# Substitutions in a minibinder against a plasmid stabilization protein

The surface covered by the binder was a largely helical face of a plasmid stabilization protein, edged by a short strand and mixing nonpolar side chains with charged ones. All structures and binding effects described here came from a computer model, and none was measured.

Target sequence: MNVHWTHNAIEHLANIYEYITLNSPTYARQMVDRLTRRSAQIADQPLSGRRVPEYPAEDVRELIENPYRIIYRIKKDRIDVLAVIHGARLMPDAFEKNGG

Starting binder, 93 residues: EDEDEREIYSLVEIEYDEDKDTFELKLNGTWITIDLDDFDNEEEEDKLYEKWKEKFGEDYADKLLLLIKVLKYIDRDERRELLRKYFEKLFKK

Predicted complex (target, then binder):
Amino acid sequence: MNVHWTHNAIEHLANIYEYITLNSPTYARQMVDRLTRRSAQIADQPLSGRRVPEYPAEDVRELIENPYRIIYRIKKDRIDVLAVIHGARLMPDAFEKNGG
Amino acid sequence: EDEDEREIYSLVEIEYDEDKDTFELKLNGTWITIDLDDFDNEEEEDKLYEKWKEKFGEDYADKLLLLIKVLKYIDRDERRELLRKYFEKLFKK
């Protein structure tokens, strides 16, 4: 399957880059690389991501590339990356460990 | 004293060659050919980034890398338009 990034997802990625690069251009570049490589892996295993509770009626899934969520939709012929968002606000139990 | 750097940011032209699946970028008078297959290899990608950094500066090299890394995930009929639009946002003033 081919992976396609929507304009919305690209804008999210650009905003992430611009935010990180204020303090560390090297880390900003590395994060862009990690996010794009992570989304490319979706093509090999489209069903490996979690279903997203916010859109249960659609084939929408997520992959985690901490601290971001890569939101994608599985279509007949391709996969659309819909958004790349910061995951901390909706899943604090998933990211923070009281025993950790 | 930083007027020379403003010339580097002033103009970007982008041409997509469908036959070769390559992008040709004109960045401040210099043509660069980008082959999307080169970015399947992390070592080759790093070499190209360092070349761009030395030639155009770190800011330009970072922006070029960002844009190029997502190009292969955009529909071909949208690539030319989105590249131009996104470049203008990143390289404005």
């Amino acid at each position: 399957m081919n992976v396609h990034w929507t304009h919305n997802a690209i804008e999210h990625l650009a905003n992430i880059y611009e935010y990180i690069t204020l303090n560390s251009p090297t880390y900003a570049r590395q994060m862009v690389d990690r996010l794009t490589r992570r989304s490319a892996q979706i093509a090999d295993q489209p069903l490996s991501g979690r279903r997203v509770p916010e859109y249960p009626a659609e084939d929408v899934r997520e992959l985690i590339e901490n601290p971001y969520r890569i939101i994608y939709r599985i279509k007949k012929d391709r996969i659309d990356v819909l958004a790349v968002i910061h995951g901390a606000r909706l899943m604090p139990d998933a990211f923070e460990k009281n025993g950790g | 004293e930083d007027e020379d750097e403003r010339e580097i940011y002033s103009l970007v032209e982008i041409e997509y060659d469908e036959d070769k699946d390559t992008f040709e970028l004109k960045l401040n008078g210099t043509w660069i050919t980008i082959d999307l297959d080169d970015f399947d290899n992390e070592e080759e990608e790093d070499k190209l980034y360092e070349k761009w950094k030395e030639k155009f500066g770190e800011d330009y090299a970072d922006k070029l890398l960002l844009l190029i890394k997502v190009l292969k995930y955009i529909d071909r009929d949208e690539r030319r338009e989105l590249l131009r639009k996104y470049f203008e946002k990143l390289f404005k003033k």

Each mutant was compared with the parent sequence, meaning the best design up to that point. Substitutions were always in the binder, and the residues they touched belonged to the target.

## E45A and Y86F

E45A in helix 3 was paired with Y86F in helix 5. The starting binder had no reliable docking position, so neither old residue had known partners. The mutant ranked about level with it and was set aside. F86 lay against target I10, L13 and A14, a nonpolar patch suited to a ring, while A45 found no lasting partner.

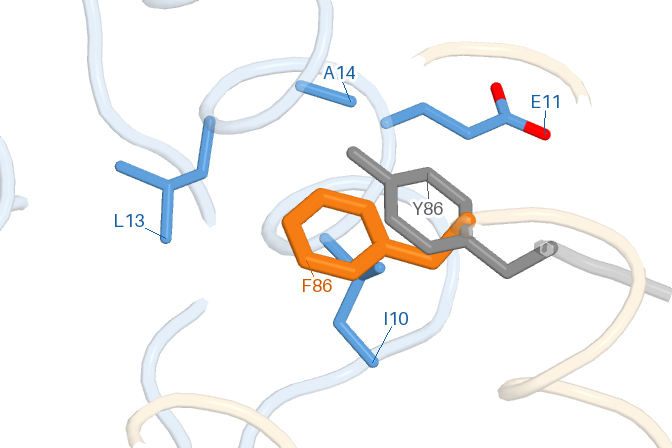
Y86F beside target I10, E11, L13 and A14, with the old side chain gray, the new one orange and target residues blue. Dashes in these pictures mark polar contacts in a single prediction; the text follows the consensus of the predictions, so the two can differ.

## K72R and Y73R

Neighbors in helix 4, again without known partners, became arginines through K72R and Y73R. This mutant ranked lower. Its placement was also uncertain, leaving no contacts to explain the drop.

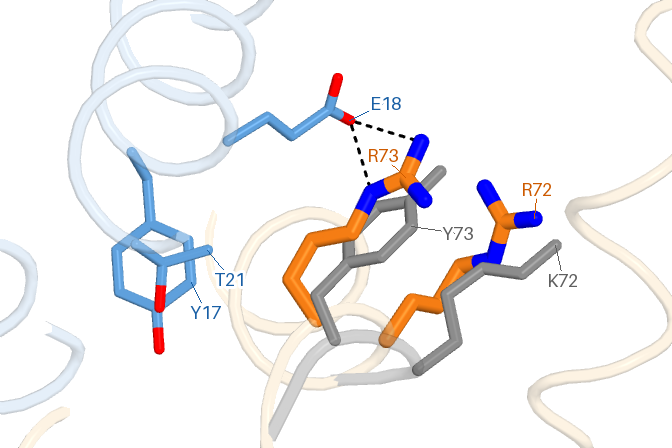
K72R and Y73R near target Y17, E18 and T21, with the old binder laid onto the new pose.

## E1M and D62N

E1M changed the first residue, and D62N removed a charge from helix 4; neither site had assignable contacts. Predicted binding was tighter, and this became the parent sequence. N62 rested on target Y17, while M1 made no consistent contact. A neutral amide may be easier to bury beside a ring than a carboxylate, though the substitutions were not separated.

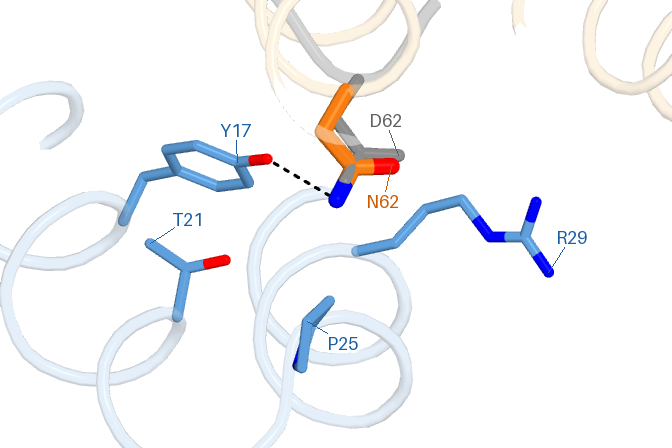
D62N with target Y17, T21, P25 and R29.

## L66E and E78V

L66E replaced a leucine nestled among target L13, A14, Y17 and V32, and E78V a glutamate grazing H4 and H7. The mutant ranked far lower and no longer docked convincingly. Putting a charge into that hydrophobic patch was the likelier cause.

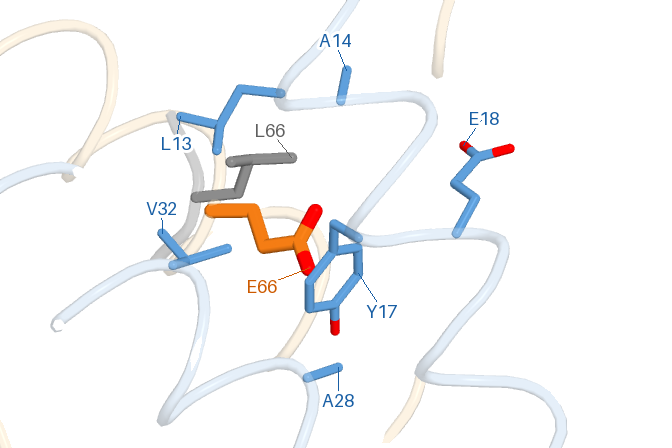
L66E laid onto the earlier pose, with target L13, A14, Y17, E18, A28 and V32.

## Y73H, D75A and L82V

Y73H altered a tyrosine that lay on target V3, W5 and T36 and hydrogen-bonded to the T36 backbone, while its own backbone paired with that of W5. D75A removed a salt bridge to target R78, and L82V shortened a residue touching H7 and I10. Weaker binding was predicted. The pose became uncertain, perhaps because packing and charge pairing were reduced together.

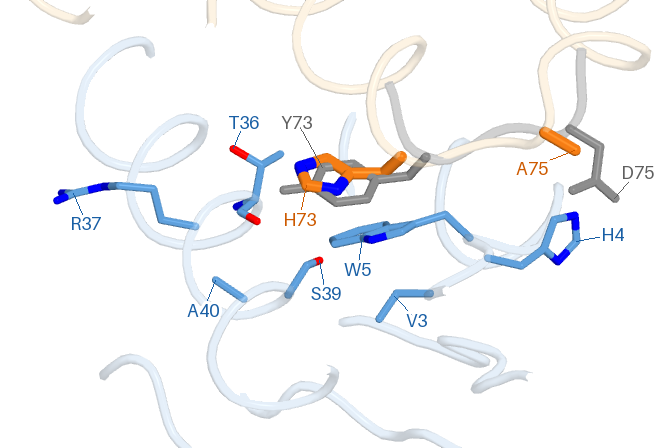
Y73H and D75A near target V3, H4, W5, T36 and R37.

## E42D, Y73M and D75L

E42D shortened a glutamate paired with target R37. Y73M replaced the ring beside W5 and T36, and D75L the acid paired with target R78. The mutant fell far below the parent sequence. With no dependable pose, disrupted salt bridges could not be distinguished from a poor fit of the flexible methionine.

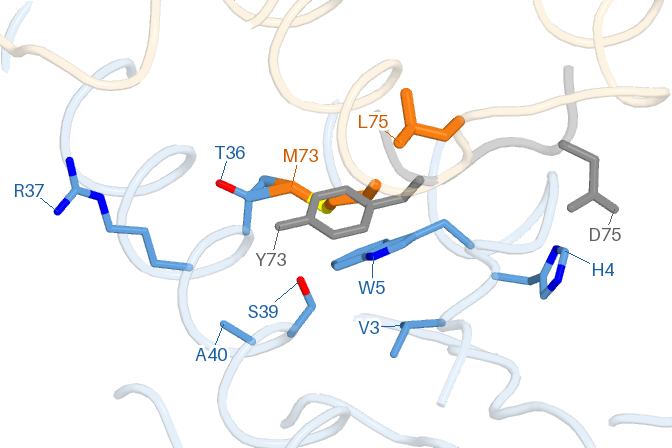
Y73M and D75L near target V3, H4, W5, T36 and R37.

## Y73L and K89R

Y73L put leucine in place of the tyrosine on target V3, W5 and T36, while K89R changed a lysine paired with E11. The mutant was predicted to bind far more tightly and became the parent sequence.

L73 kept the backbone hydrogen bond to W5 and the packing on W5 and T36. R89 bridged target E11 and E18 and hydrogen-bonded to N15, plausibly because arginine's broad guanidinium group can serve several acceptors. Binder K85 also gained a salt bridge to E11, and binder Y49 a hydrogen bond to R29, though binder L66 lost some packing. Neither substitution was tested alone.

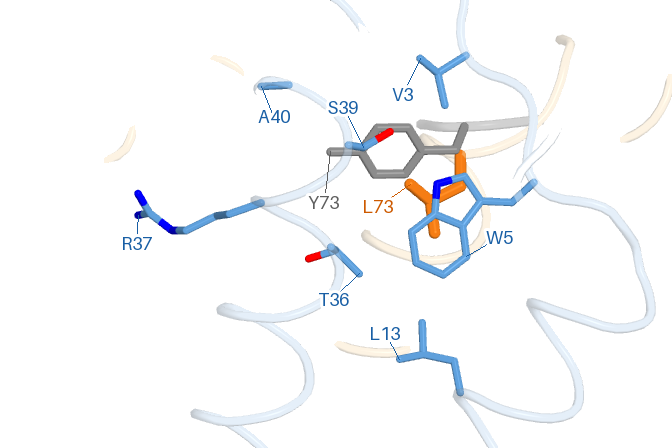
Y73L with target V3, W5, L13 and T36.

## K69F and L82I

K69F replaced a lysine paired with target D33, and L82I reshaped a leucine resting on I10. The pair ranked lower. F69 leaned on Y17, R29 and V32, I82 shifted to H7, and binder Y49 lost its bond to R29. The new packing apparently did not repay the lost polar interactions.

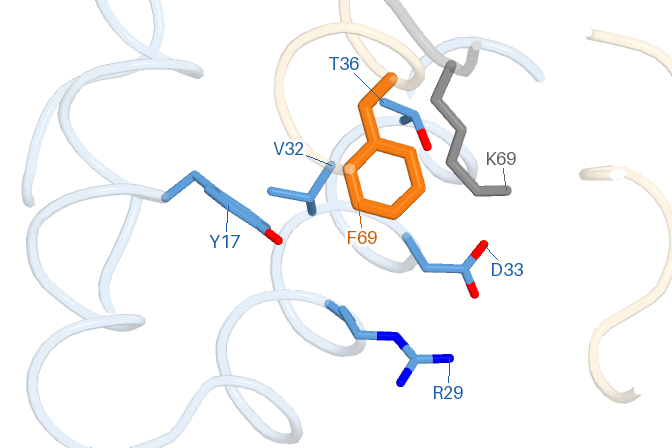
K69F with target Y17, R29, V32, D33 and T36.

## E58R and R89A

E58R reversed the charge of a residue hydrogen-bonded to target T26, and R89A truncated the arginine holding E11, N15 and E18. Predicted binding weakened greatly. The binder shifted, leaving R58 brushing T21 and A89 against H7 and I10, and binder L73 lost its backbone bond to W5. Removing polar anchors from separate helices probably let it slide.

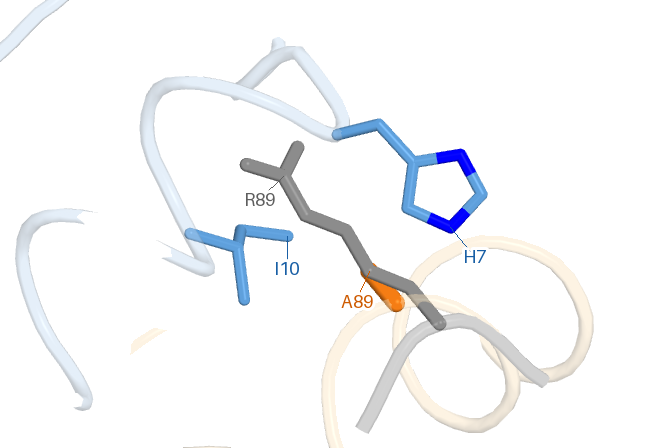
R89A near target H7 and I10, with the old binder laid onto the new pose.

## D75T and E78R

D75T changed a loop aspartate lightly touching target H4 and R78, while E78R replaced a glutamate hydrogen-bonded to H4. This mutant ranked below the parent sequence. T75 had no stable partner and the binder's new R78 only skimmed H4, suggesting that this edge preferred acids.

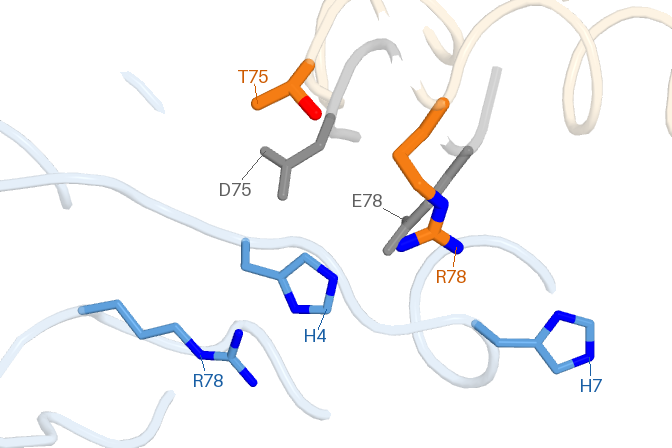
Binder substitutions D75T and E78R near target H4, H7 and R78.

## D59N and K85I

D59N neutralized an aspartate at the fringe of target Y17, and K85I removed a lysine paired with E11. Much weaker binding was predicted. Neither new residue held a contact, and binder Y49 lost its bond to R29. The missing salt bridge seemed the likelier cause, since D59 had touched so little.

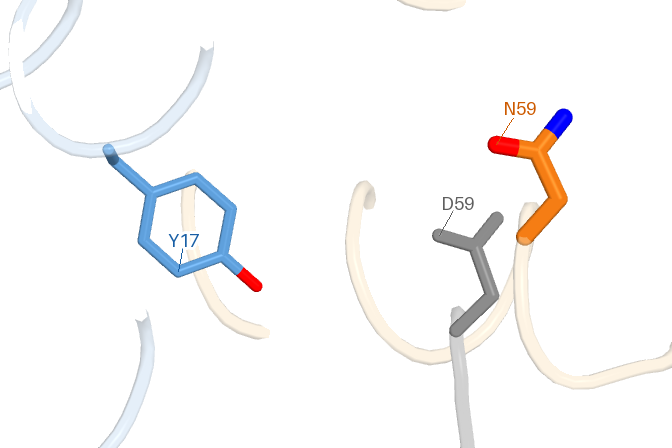
D59N near target Y17.

## N62V and R89P

N62V replaced an asparagine that lay against target Y17 and R29 and hydrogen-bonded to R29 and the P25 backbone. R89P replaced the arginine spanning E11, N15 and E18. The ranking dropped sharply. V62 packed on Y17, P25 and R29 without hydrogen bonds, P89 held nothing, and binder K85 let go of E11. Proline may also have distorted helix 5.

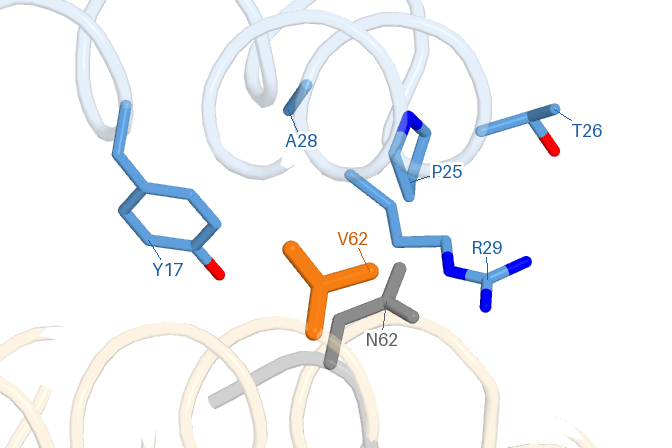
N62V with target Y17, P25, T26, A28 and R29.

## L65I and L73F

L65I changed a leucine on target R29, and L73F the leucine on W5 and T36. Predicted binding was essentially unchanged, so the parent sequence stayed. Both new residues kept the same partners, including the backbone bond to W5. Position 73 apparently accepted either leucine or a nonpolar ring.

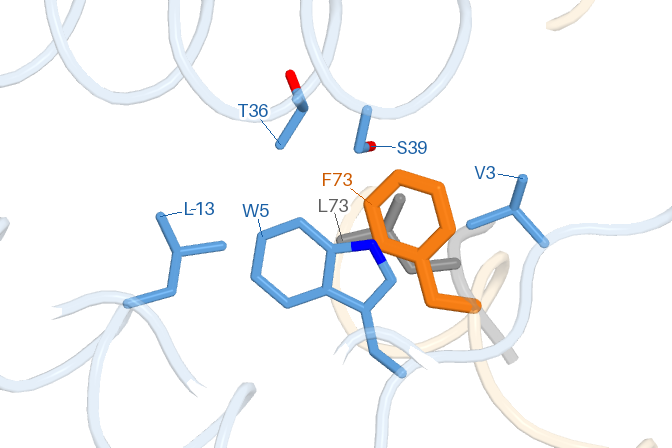
L73F with target V3, W5, L13, T36 and S39.

## I74G and Y86F

I74G removed a side chain resting on target I10. Y86F took the hydroxyl from a tyrosine that lay on I10 and A14 and hydrogen-bonded to E11. The mutant ranked about the same and was not kept. G74 made only glancing contact, while F86 packed on I10, E11 and A14. The hydroxyl seemed dispensable, although new packing elsewhere may have masked a loss.

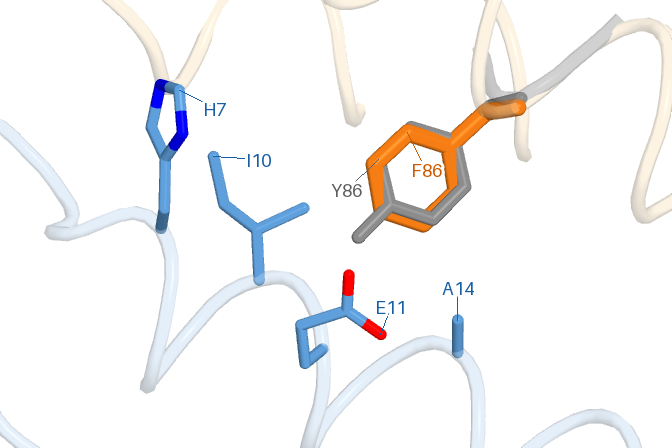
Y86F with target H7, I10, E11 and A14.

## E42Y, N62L and K63Y

E42Y removed the salt bridge to target R37, N62L the amide bonded to P25 and R29, and K63Y a lysine lying on Y17. The mutant ranked far lower. No trustworthy pose remained; lost polar bonds and crowding near Y17 were both possible causes.

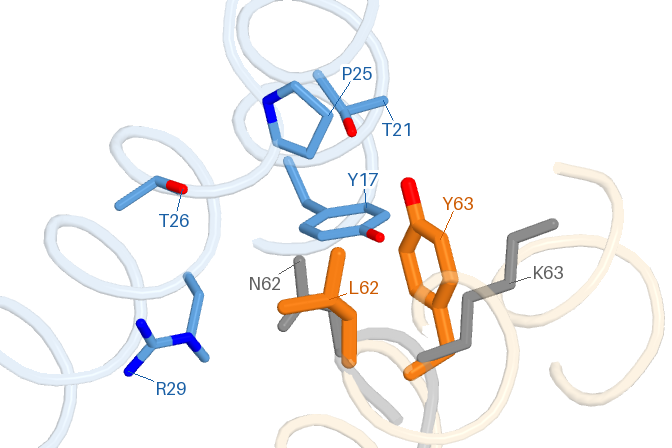
N62L and K63Y laid onto the earlier pose, with target Y17, T21, P25, T26 and R29.

## E58D and N62Q

E58D shortened the glutamate bonded to target T26, and N62Q lengthened the asparagine bonded to P25 and R29. The mutant was predicted to bind more weakly. D58 only grazed R29, and Q62 lay against it without hydrogen bonding. Both functional groups were conserved, so their reach probably mattered.

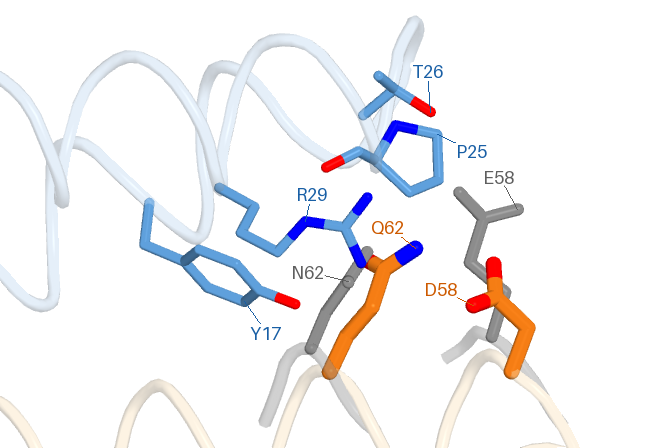
E58D and N62Q with target Y17, P25, T26 and R29.

## E42I and E45D

In helix 3, E42I replaced the glutamate paired with target R37, and E45D shortened one lying near the like-charged D33. This combination ranked lower. Neither new residue kept a partner, and binder Y49 lost its bond to R29. Any relief of repulsion was apparently outweighed.

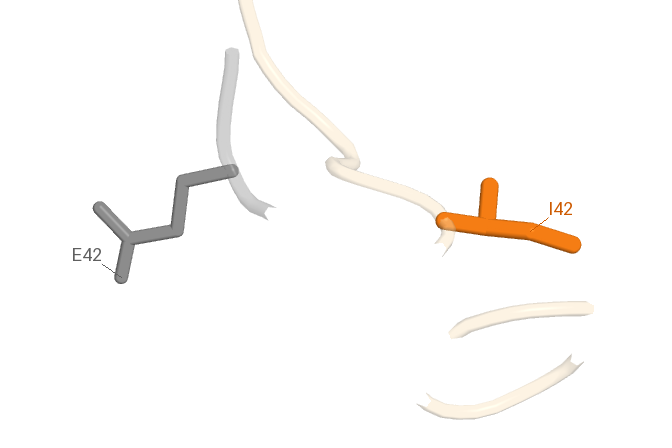
E42I with the old binder laid onto the new pose and no target residue close enough to be drawn.

## D19E, L66V and L90F

D19E changed a loop residue with no regular target contact. L66V trimmed a leucine on target Y17 and V32, and L90F enlarged another on Y17. The mutant ranked higher and became the parent sequence.

E19 still had no partner. V66 touched Y17, R29 and V32, and F90 spread over A14, Y17 and E18. Binder D75 and E78 gained hydrogen bonds to H4 and H7, respectively, while binder L73 lost its backbone bond to W5. The ring's wider coverage may have helped, but no substitution was isolated.

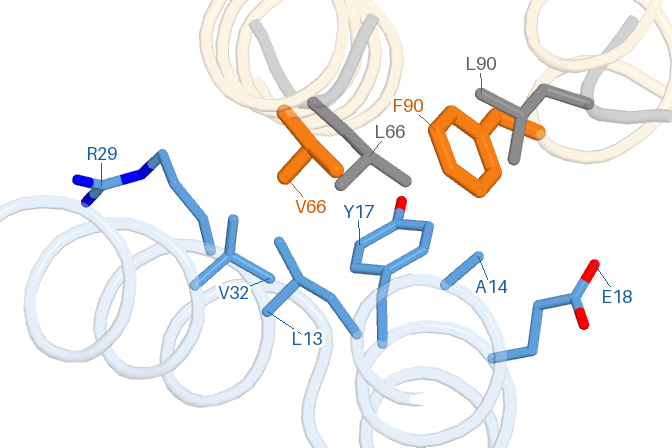
L66V and L90F with target L13, A14, Y17, E18, R29 and V32.

## The resulting design

That mutant was the best overall, carrying E1M, D19E, D62N, L66V, Y73L, K89R and L90F. It ranked far above the start, and its interface was modelled with confidence.

Final binder: MDEDEREIYSLVEIEYDEEKDTFELKLNGTWITIDLDDFDNEEEEDKLYEKWKEKFGEDYANKLLVLIKVLKLIDRDERRELLRKYFERFFKK

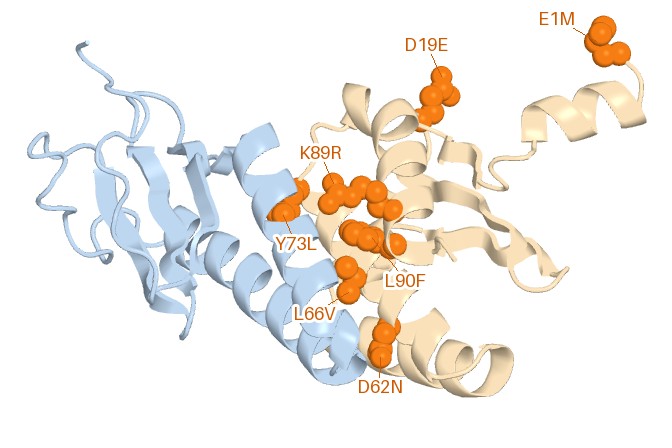
The final complex, with the target pale blue, the binder pale orange and side chains differing from the start as orange spheres.

## What the predictions favored

Binder helices 4 and 5 carried most of the interface. The predictions favored nonpolar side chains along its middle: valine or leucine at 66 against target Y17 and V32, leucine or phenylalanine at 73 against W5 and T36, an aromatic ring at 86 over I10 and A14, and phenylalanine at 90 beside Y17.

Around these, they favored matched polar partners. Binder R89 and K85 met target E11, with R89 also reaching N15 and E18, and binder K69 met D33. Binder N62 and Y49 hydrogen-bonded to R29, binder E58 to T26, and binder D75 and E78 to the target's histidines.

Changes to avoid, as far as combined substitutions could show, were a charge at binder position 66, loss of the basic residues at 69, 85 or 89, and replacement of E42, E58 or N62, even by close chemical relatives.